# Minibinder variants against ribosomal RNA small subunit methyltransferase D

The target is ribosomal RNA small subunit methyltransferase D from Wenzhouxiangellaceae.

Target sequence: MTGKIRIIAGQWRGRKISVADRPGLRPTGDRARETLFNWIGPRIVGARVLDLFAGSGALGLEAASRGASRVVLVERDAAAVRALREGALTWPGAEAVNLVEADAPTWLMEQRDVFDLVLVDPPFESALLSVALAVLSDRPDCLSENALVYVESSPDQLPACWPNALDVFRQKRLGQAVLTLLKRTL

Starting binder: MISIDVMVIAAPGQTDKEIRKEARKEGKKLAKKAKKLAKSGKAKVRYFAFKYNGKIVAIYITVTAPKN

Predicted complex (target, then binder):
């Protein structure tokens, strides 16, 4: 069964997003999203944002709501893409949001845009976290000079070390999730 | 020109040798597909391995074939 996630702040405050029940998916909670965007603060205004494993779009849509200038949502699941297209992408102001139906690691290798914030919240039981970090390490041109990279993981899958070009700026455990905000050092 | 890009992701516990073998097999399949779509007898296959903590986590496959 599906639940609903609410946009916390910004132009879409209070609007609801449907969350589909999918194998291995853990929806980001309200506290995790509040924590992340408190860490980012006013830097979100005008930011170019990539939500690499968009799912319901909760993270990327919150970014757009709070004033990101461009948000790319990448999602491979056709049903999730359709839900976004029929839901949040119809909202006033959604022209800042670009929805891409694609396999995220492959798409990231092909795309040529530069981002100020990259959101990495793949399913916890998959190998996609390490793949995404490896691709980002090989493509530093995808990141602006002061880019932030957000990683959500389980405690069991928390990387022992991070890519050399990224340092831990913030980290917090909330229940079954570890929230890590990385900052580009080079 | 026909171009096909695919990422082969390592399964839990899969060795570097095993994923390289899987990627080669996939590359051959994609080469046949690219030649058919391009109506060409030539395809070029490139492989790039992504490593994390010293192990292959994915292999990126690029296949190109000139159109007739």
């Amino acid at each position: 069964m599906t639940g609903k996630i609410r946009i916390i702040a910004g132009q879409w405050r209070g609007r609801k997003i449907s969350v589909a029940d999918r194998p291995g998916l853990r929806p980001t909670g309200d506290r995790a999203r509040e924590t992340l965007f408190n860490w980012i603060g006013p830097r979100i205004v005008g930011a170019r944002v990539l939500d690499l494993f968009a799912g319901s779009g909760a993270l990327g849509l919150e970014a757009a709501s709070r004033g990101a200038s461009r948000v790319v949502l990448v999602e491979r699941d056709a049903a999730a893409v359709r839900a976004l297209r029929e839901g949040a992408l119809t909202w006033p102001g959604a022209e800042a949001v670009n929805l891409v139906e694609a396999d995220a690691p492959t798409w990231l290798m092909e795309q040529r845009d530069v981002f100020d914030l990259v959101l990495v919240d793949p399913p916890f039981e998959s190998a996609l976290l390490s793949v995404a970090l490896a691709v980002l390490s090989d493509r530093p041109d995808c990141l602006s000079e002061n880019a932030l990279v957000y990683v959500e993981s389980s405690p069991d899958q928390l990387p022992a070390c991070w890519p050399n070009a990224l340092d831990v700026f913030r980290q917090k455990r909330l229940g079954q999730a570890v929230l890590t905000l990385l900052k580009r050092t080079l | 020109m026909i171009s096909i890009d695919v990422m082969v992701i390592a399964a839990p516990g899969q060795t570097d040798k095993e994923i390289r073998k899987e990627a080669r097999k996939e590359g051959k399949k994609l080469a046949k597909k690219a030649k058919k779509l391009a109506k060409s007898g030539k395809a070029k296959v490139r492989y790039f391995a992504f490593k994390y903590n010293g192990k292959i986590v994915a292999i990126y496959i690029t296949v190109t074939a000139p159109k007739n």

All structures and effects on binding are computed rather than measured, and reflect how a model judges each predicted interface.

## 1. Y52I

Y52I in the binder is predicted to weaken binding relative to the template, meaning the best design so far, here the starting binder. Y52, on the binder's second strand, rests against target S130, L133 and P163 and hydrogen-bonds to the backbone of target C161. With isoleucine, the binder has no reliable placement. The shorter, β-branched side chain may fit this patch poorly, and Y52 stays.

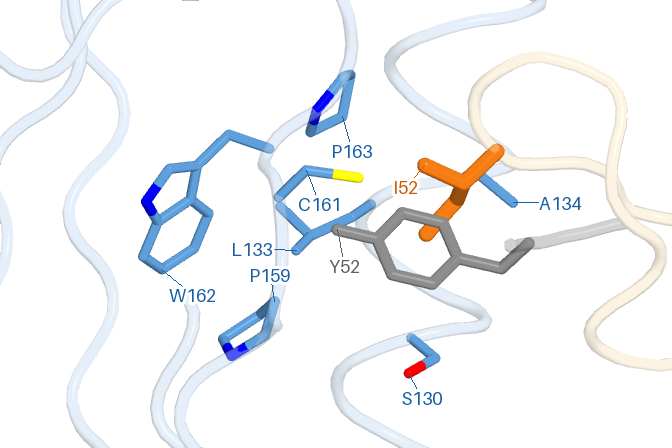
Y52I beside target S130, L133, C161 and P163, with the old side chain in gray, the new one in orange and target residues in blue. Only one of the repeated predictions is pictured each time, with dashes for its possible hydrogen bonds; the text follows the consensus of the predictions, so the two can differ.

## 2. T62K

With T62K, the modelled association with the target seems to improve. T62, on the binder's third strand, makes no lasting contact, whereas lysine forms a salt bridge with target E110. Binder Y60 also gains a hydrogen bond to E110, and target T106 picks up packing from binder D5 and a backbone hydrogen bond from binder M7. The long, positive side chain probably helps secure the sheet against this helix. The mutant becomes the template.

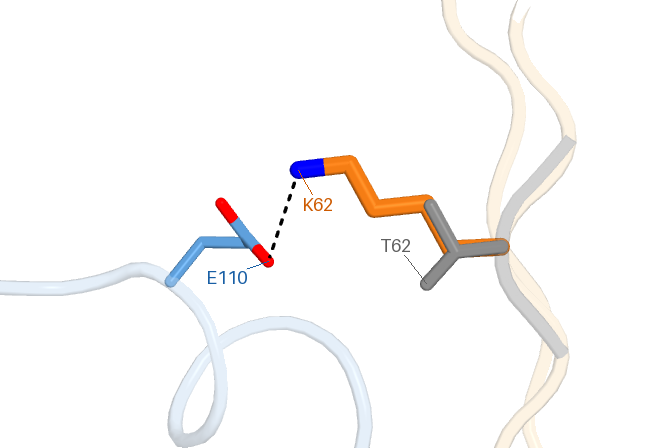
T62K with target E110.

## 3. M7S

As long as M7S is included, the binder is expected to fall far short of the template. M7, on the binder's first strand, lies against target P105 and T106, and the serine mutant cannot be placed with confidence. Serine is probably too small and polar to replace methionine's packing, so M7 is kept.

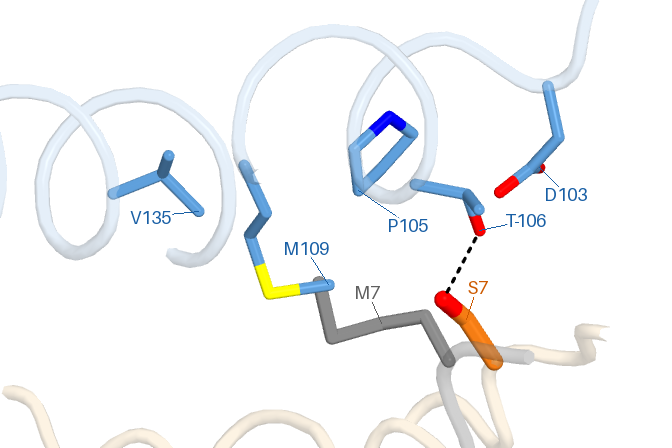
M7S near target P105, T106 and M109.

## 4. D5L and F50Y

For the mutant carrying D5L and F50Y, predicted affinity drops far below the template's. Binder D5, on the first strand, touches target T106 and sits near the like charge of E110. Binder F50, on the second strand, nestles among target M109, A134, V135 and D138. No dependable complex emerges. Leucine would remove the repulsion, while tyrosine may push a hydroxyl into a largely nonpolar site, but the effects cannot be separated. Neither substitution is kept.

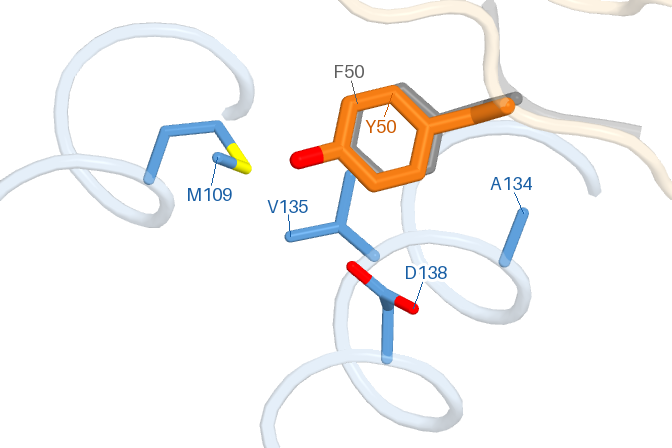
F50Y among target M109, A134, V135 and D138.

## 5. F50K

Against this target, the F50K mutant is predicted to be a far worse binder than the template. Its position on the target becomes uncertain. Although lysine could in principle pair with target D138, burying a charge beside M109, A134 and V135 probably costs more than that would return. The template is unchanged.

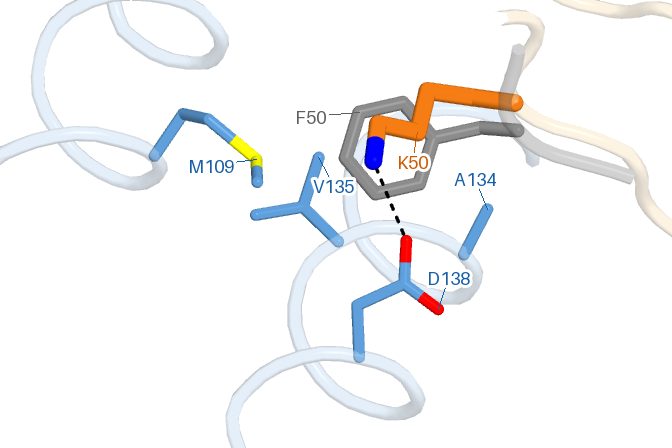
F50K with target M109, A134, V135 and D138.

## 6. F48R and Y52M

Together, F48R and Y52M on the binder's second strand are predicted to strengthen binding. F48 simply leans on target D138, whereas arginine forms a salt bridge with it. Binder M52 touches target S130 and A134, giving up tyrosine's contacts with L133, P159 and P163 and its hydrogen bond to C161. Binder K62 also gains packing against target E110.

The new charge pair is a plausible source of the gain, though neither substitution is tested alone. The C161 hydrogen bond appears dispensable in this combination. Both substitutions enter the template.

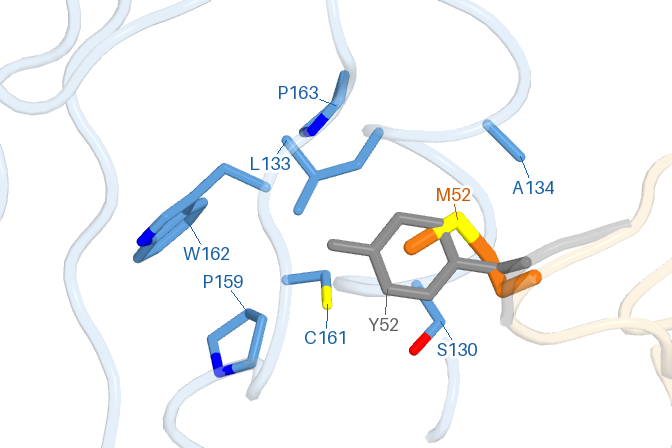
Y52M near target S130, L133, A134, C161 and P163.

## 7. M7Q

With M7Q, the computed association seems to deteriorate sharply. In the template, binder M7 meets target P105, T106 and M109, while the mutant has no well-defined bound arrangement. Glutamine is about as long as methionine, which suggests, alongside M7S, that nonpolar character matters here. M7 stays.

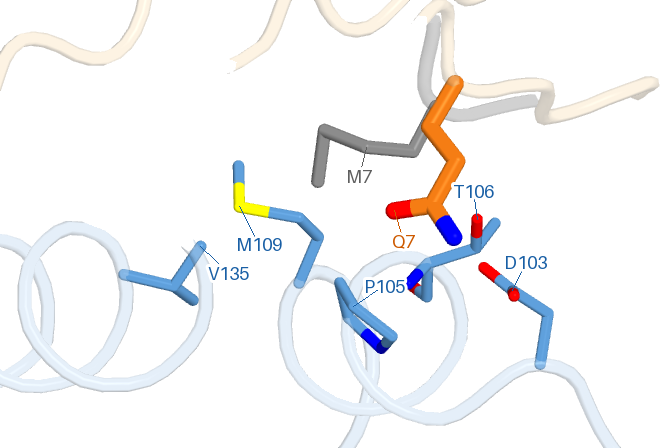
M7Q, laid onto the earlier design's pose, near target P105, T106 and M109.

## 8. Y60R and K62Y

When it carries Y60R and K62Y, the binder is expected to underperform the template by a wide margin. On the binder's third strand, Y60 covers target M109 and hydrogen-bonds to target E110, the salt-bridge partner of binder K62. The mutant yields no trustworthy complex. Moving the ring and the positive charge to each other's positions probably misaligns them with their partners, though either substitution could dominate. Both are dropped.

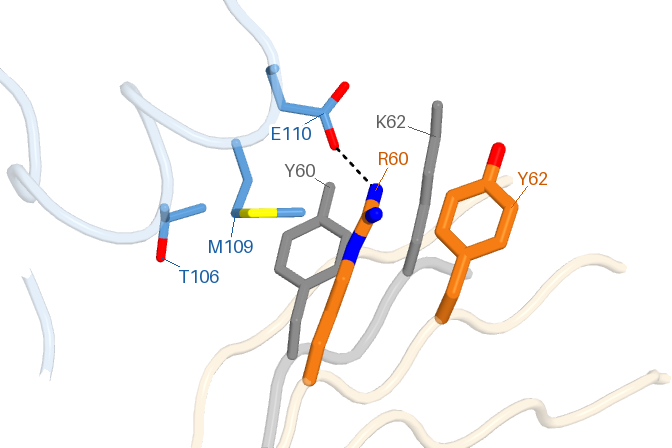
Y60R and K62Y with target T106, M109 and E110.

## 9. V57Y

In the V57Y mutant, modelled affinity is greatly decreased relative to the template. V57, on the binder's third strand, sits against target V131, while tyrosine contacts S130 instead. Packing is lost between binder M7 and target M109, binder M52 and target S130, and binder K62 and target E110, although binder R48 now reaches M109. These scattered changes suggest that the bulky ring shifts how the sheet sits. V57 is retained.

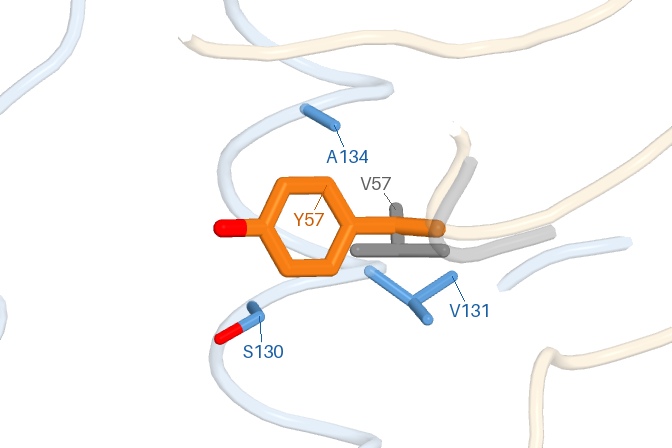
V57Y beside target S130, V131 and A134.

## 10. M7Y and F50A

The mutant combining M7Y and F50A is predicted to be a much poorer binder than the template, and it finds no convincing placement. Alanine probably leaves a gap where binder F50 meets target M109, A134 and V135. Tyrosine may also be too rigid to replace binder M7 against target P105. Their separate costs are unknown, and neither is carried forward.

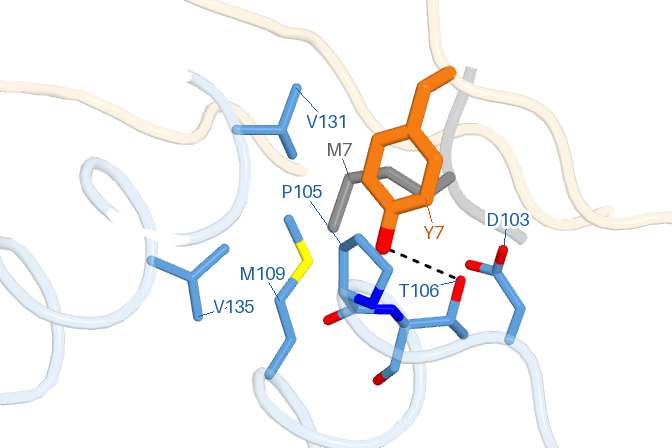
M7Y near target P105, T106, M109 and V131.

## 11. F50Y and Y60V

F50Y and Y60V in the binder are predicted to weaken binding severely. The bound geometry is too uncertain to assign new contacts. Valine cannot reproduce the hydrogen bond from binder Y60 to target E110 and offers less surface to M109. Both mutants containing F50Y fare badly, consistent with an unwelcome hydroxyl, but neither isolates it. The template stands.

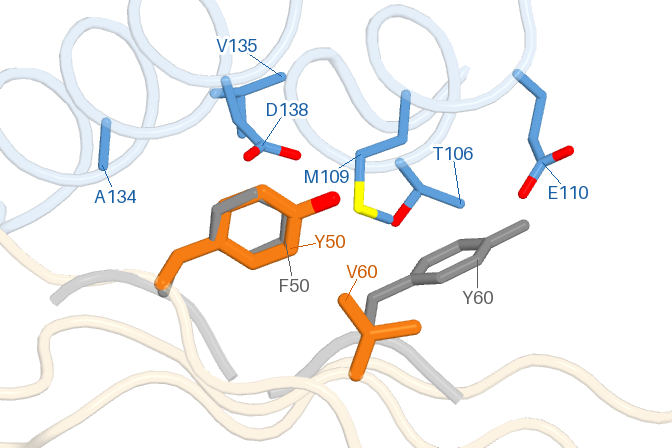
F50Y and Y60V with target M109, E110, A134, V135 and D138.

## 12. D5L and A10I

With D5L and A10I, the predicted association seems to worsen. Binder L5 lies against target T106 and E110 without aspartate's repulsion. In a binder loop, A10 only grazes target A127, and isoleucine makes no consistent contact. Binder M52 gains target L133, but binder M7 loses packing with target T106 and M109, as does binder K62 with E110. These mixed changes do not clearly explain the result, and both substitutions are set aside.

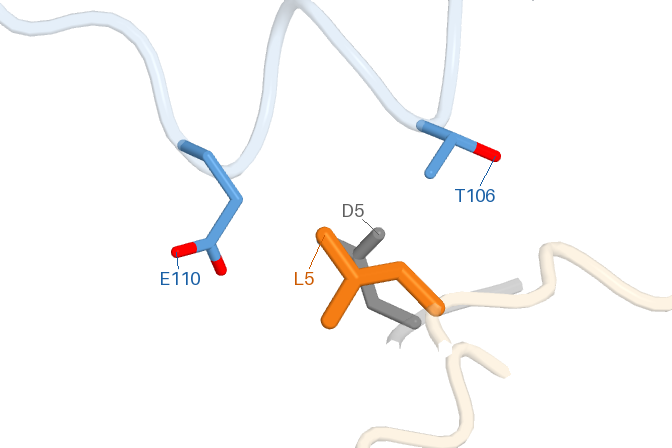
D5L beside target T106 and E110.

## 13. F50L

With F50L included, the binder is expected to outbind the template. Leucine keeps phenylalanine's contacts with target M109, A134, V135 and D138. Binder M52 gains packing with target L133, and binder Y60 with target E110, while binder M7 loses its contacts with target T106 and M109, including the backbone hydrogen bond. A smaller side chain that is still hydrophobic may let the sheet settle more comfortably. F50L joins the template.

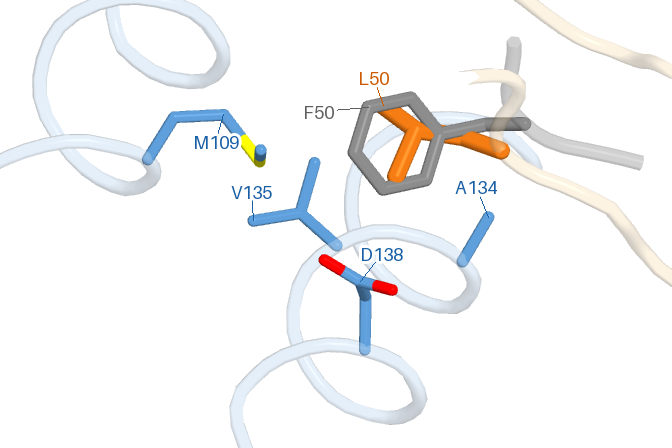
F50L among target M109, A134, V135 and D138.

## 14. V6T

For the V6T mutant, computed affinity roughly matches the template's. At this position on the binder's first strand, valine and threonine both only brush target T106. Their similar shape and marginal contact probably explain the lack of effect. V6 remains.

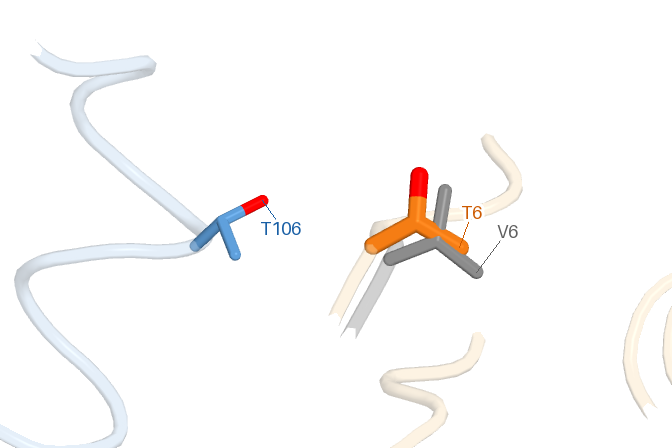
V6T with target T106.

## 15. A58G

The A58G mutant is predicted to be about as good a binder as the template. A58, on the binder's third strand, rests its methyl group on target V131, which glycine scarcely reaches. Binder M7 may compensate, since it gains packing with target M109 and V131 and a backbone hydrogen bond to T106. The template keeps A58.

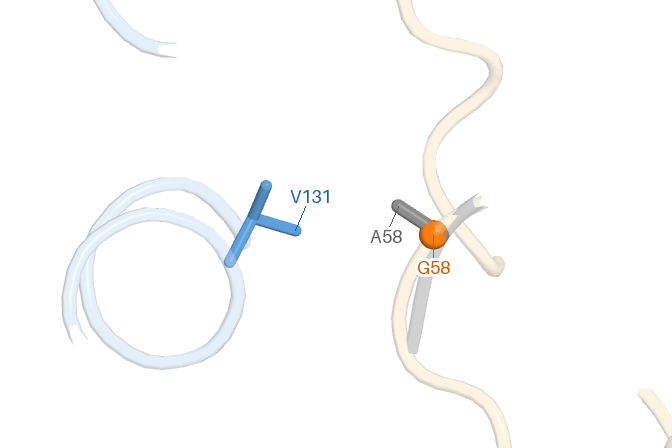
A58G with target V131.

## The resulting design

The best design overall is mutant 13, which carries F48R, F50L, Y52M and T62K. It is predicted to bind far better than the starting binder, and its interface is modelled with confidence.

Final sequence: MISIDVMVIAAPGQTDKEIRKEARKEGKKLAKKAKKLAKSGKAKVRYRALKMNGKIVAIYIKVTAPKN

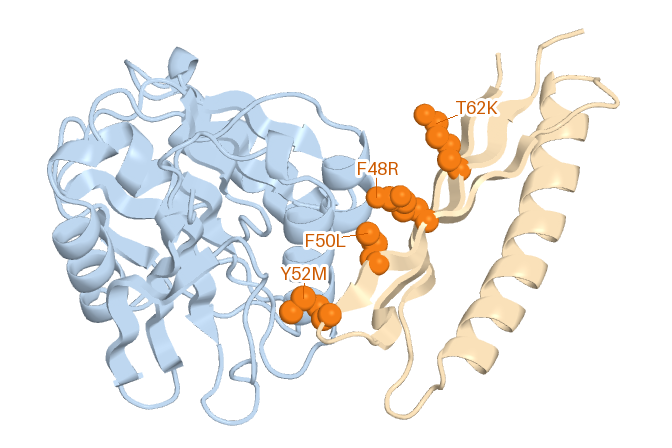
The whole final complex, with the target in pale blue, the binder in pale orange and side chains that differ from the start as orange spheres.

## What this target wants from a binder

The predictions favor a sheet that lays nonpolar side chains against the target's helices. At binder position 50, facing target M109, A134 and V135, leucine is preferred to phenylalanine. Position 7 favors methionine against target P105. Binder M52 covers target L133 and A134, while binder I9, V57 and A58 gather around target V131.

Beside this patch, the predictions favor long, positive side chains opposite the target's acids: binder K62 at target E110 and, though tested only together with Y52M, binder R48 at target D138. Binder Y60 serves both kinds of surface, with packing against target M109 and a hydrogen bond to E110.

The substitutions to avoid are polar residues at binder position 7, lysine at 50, isoleucine at 52 and a bulky ring at 57. Tyrosine or alanine at 50 and replacements for Y60 also look unfavorable, although that evidence comes only from paired substitutions.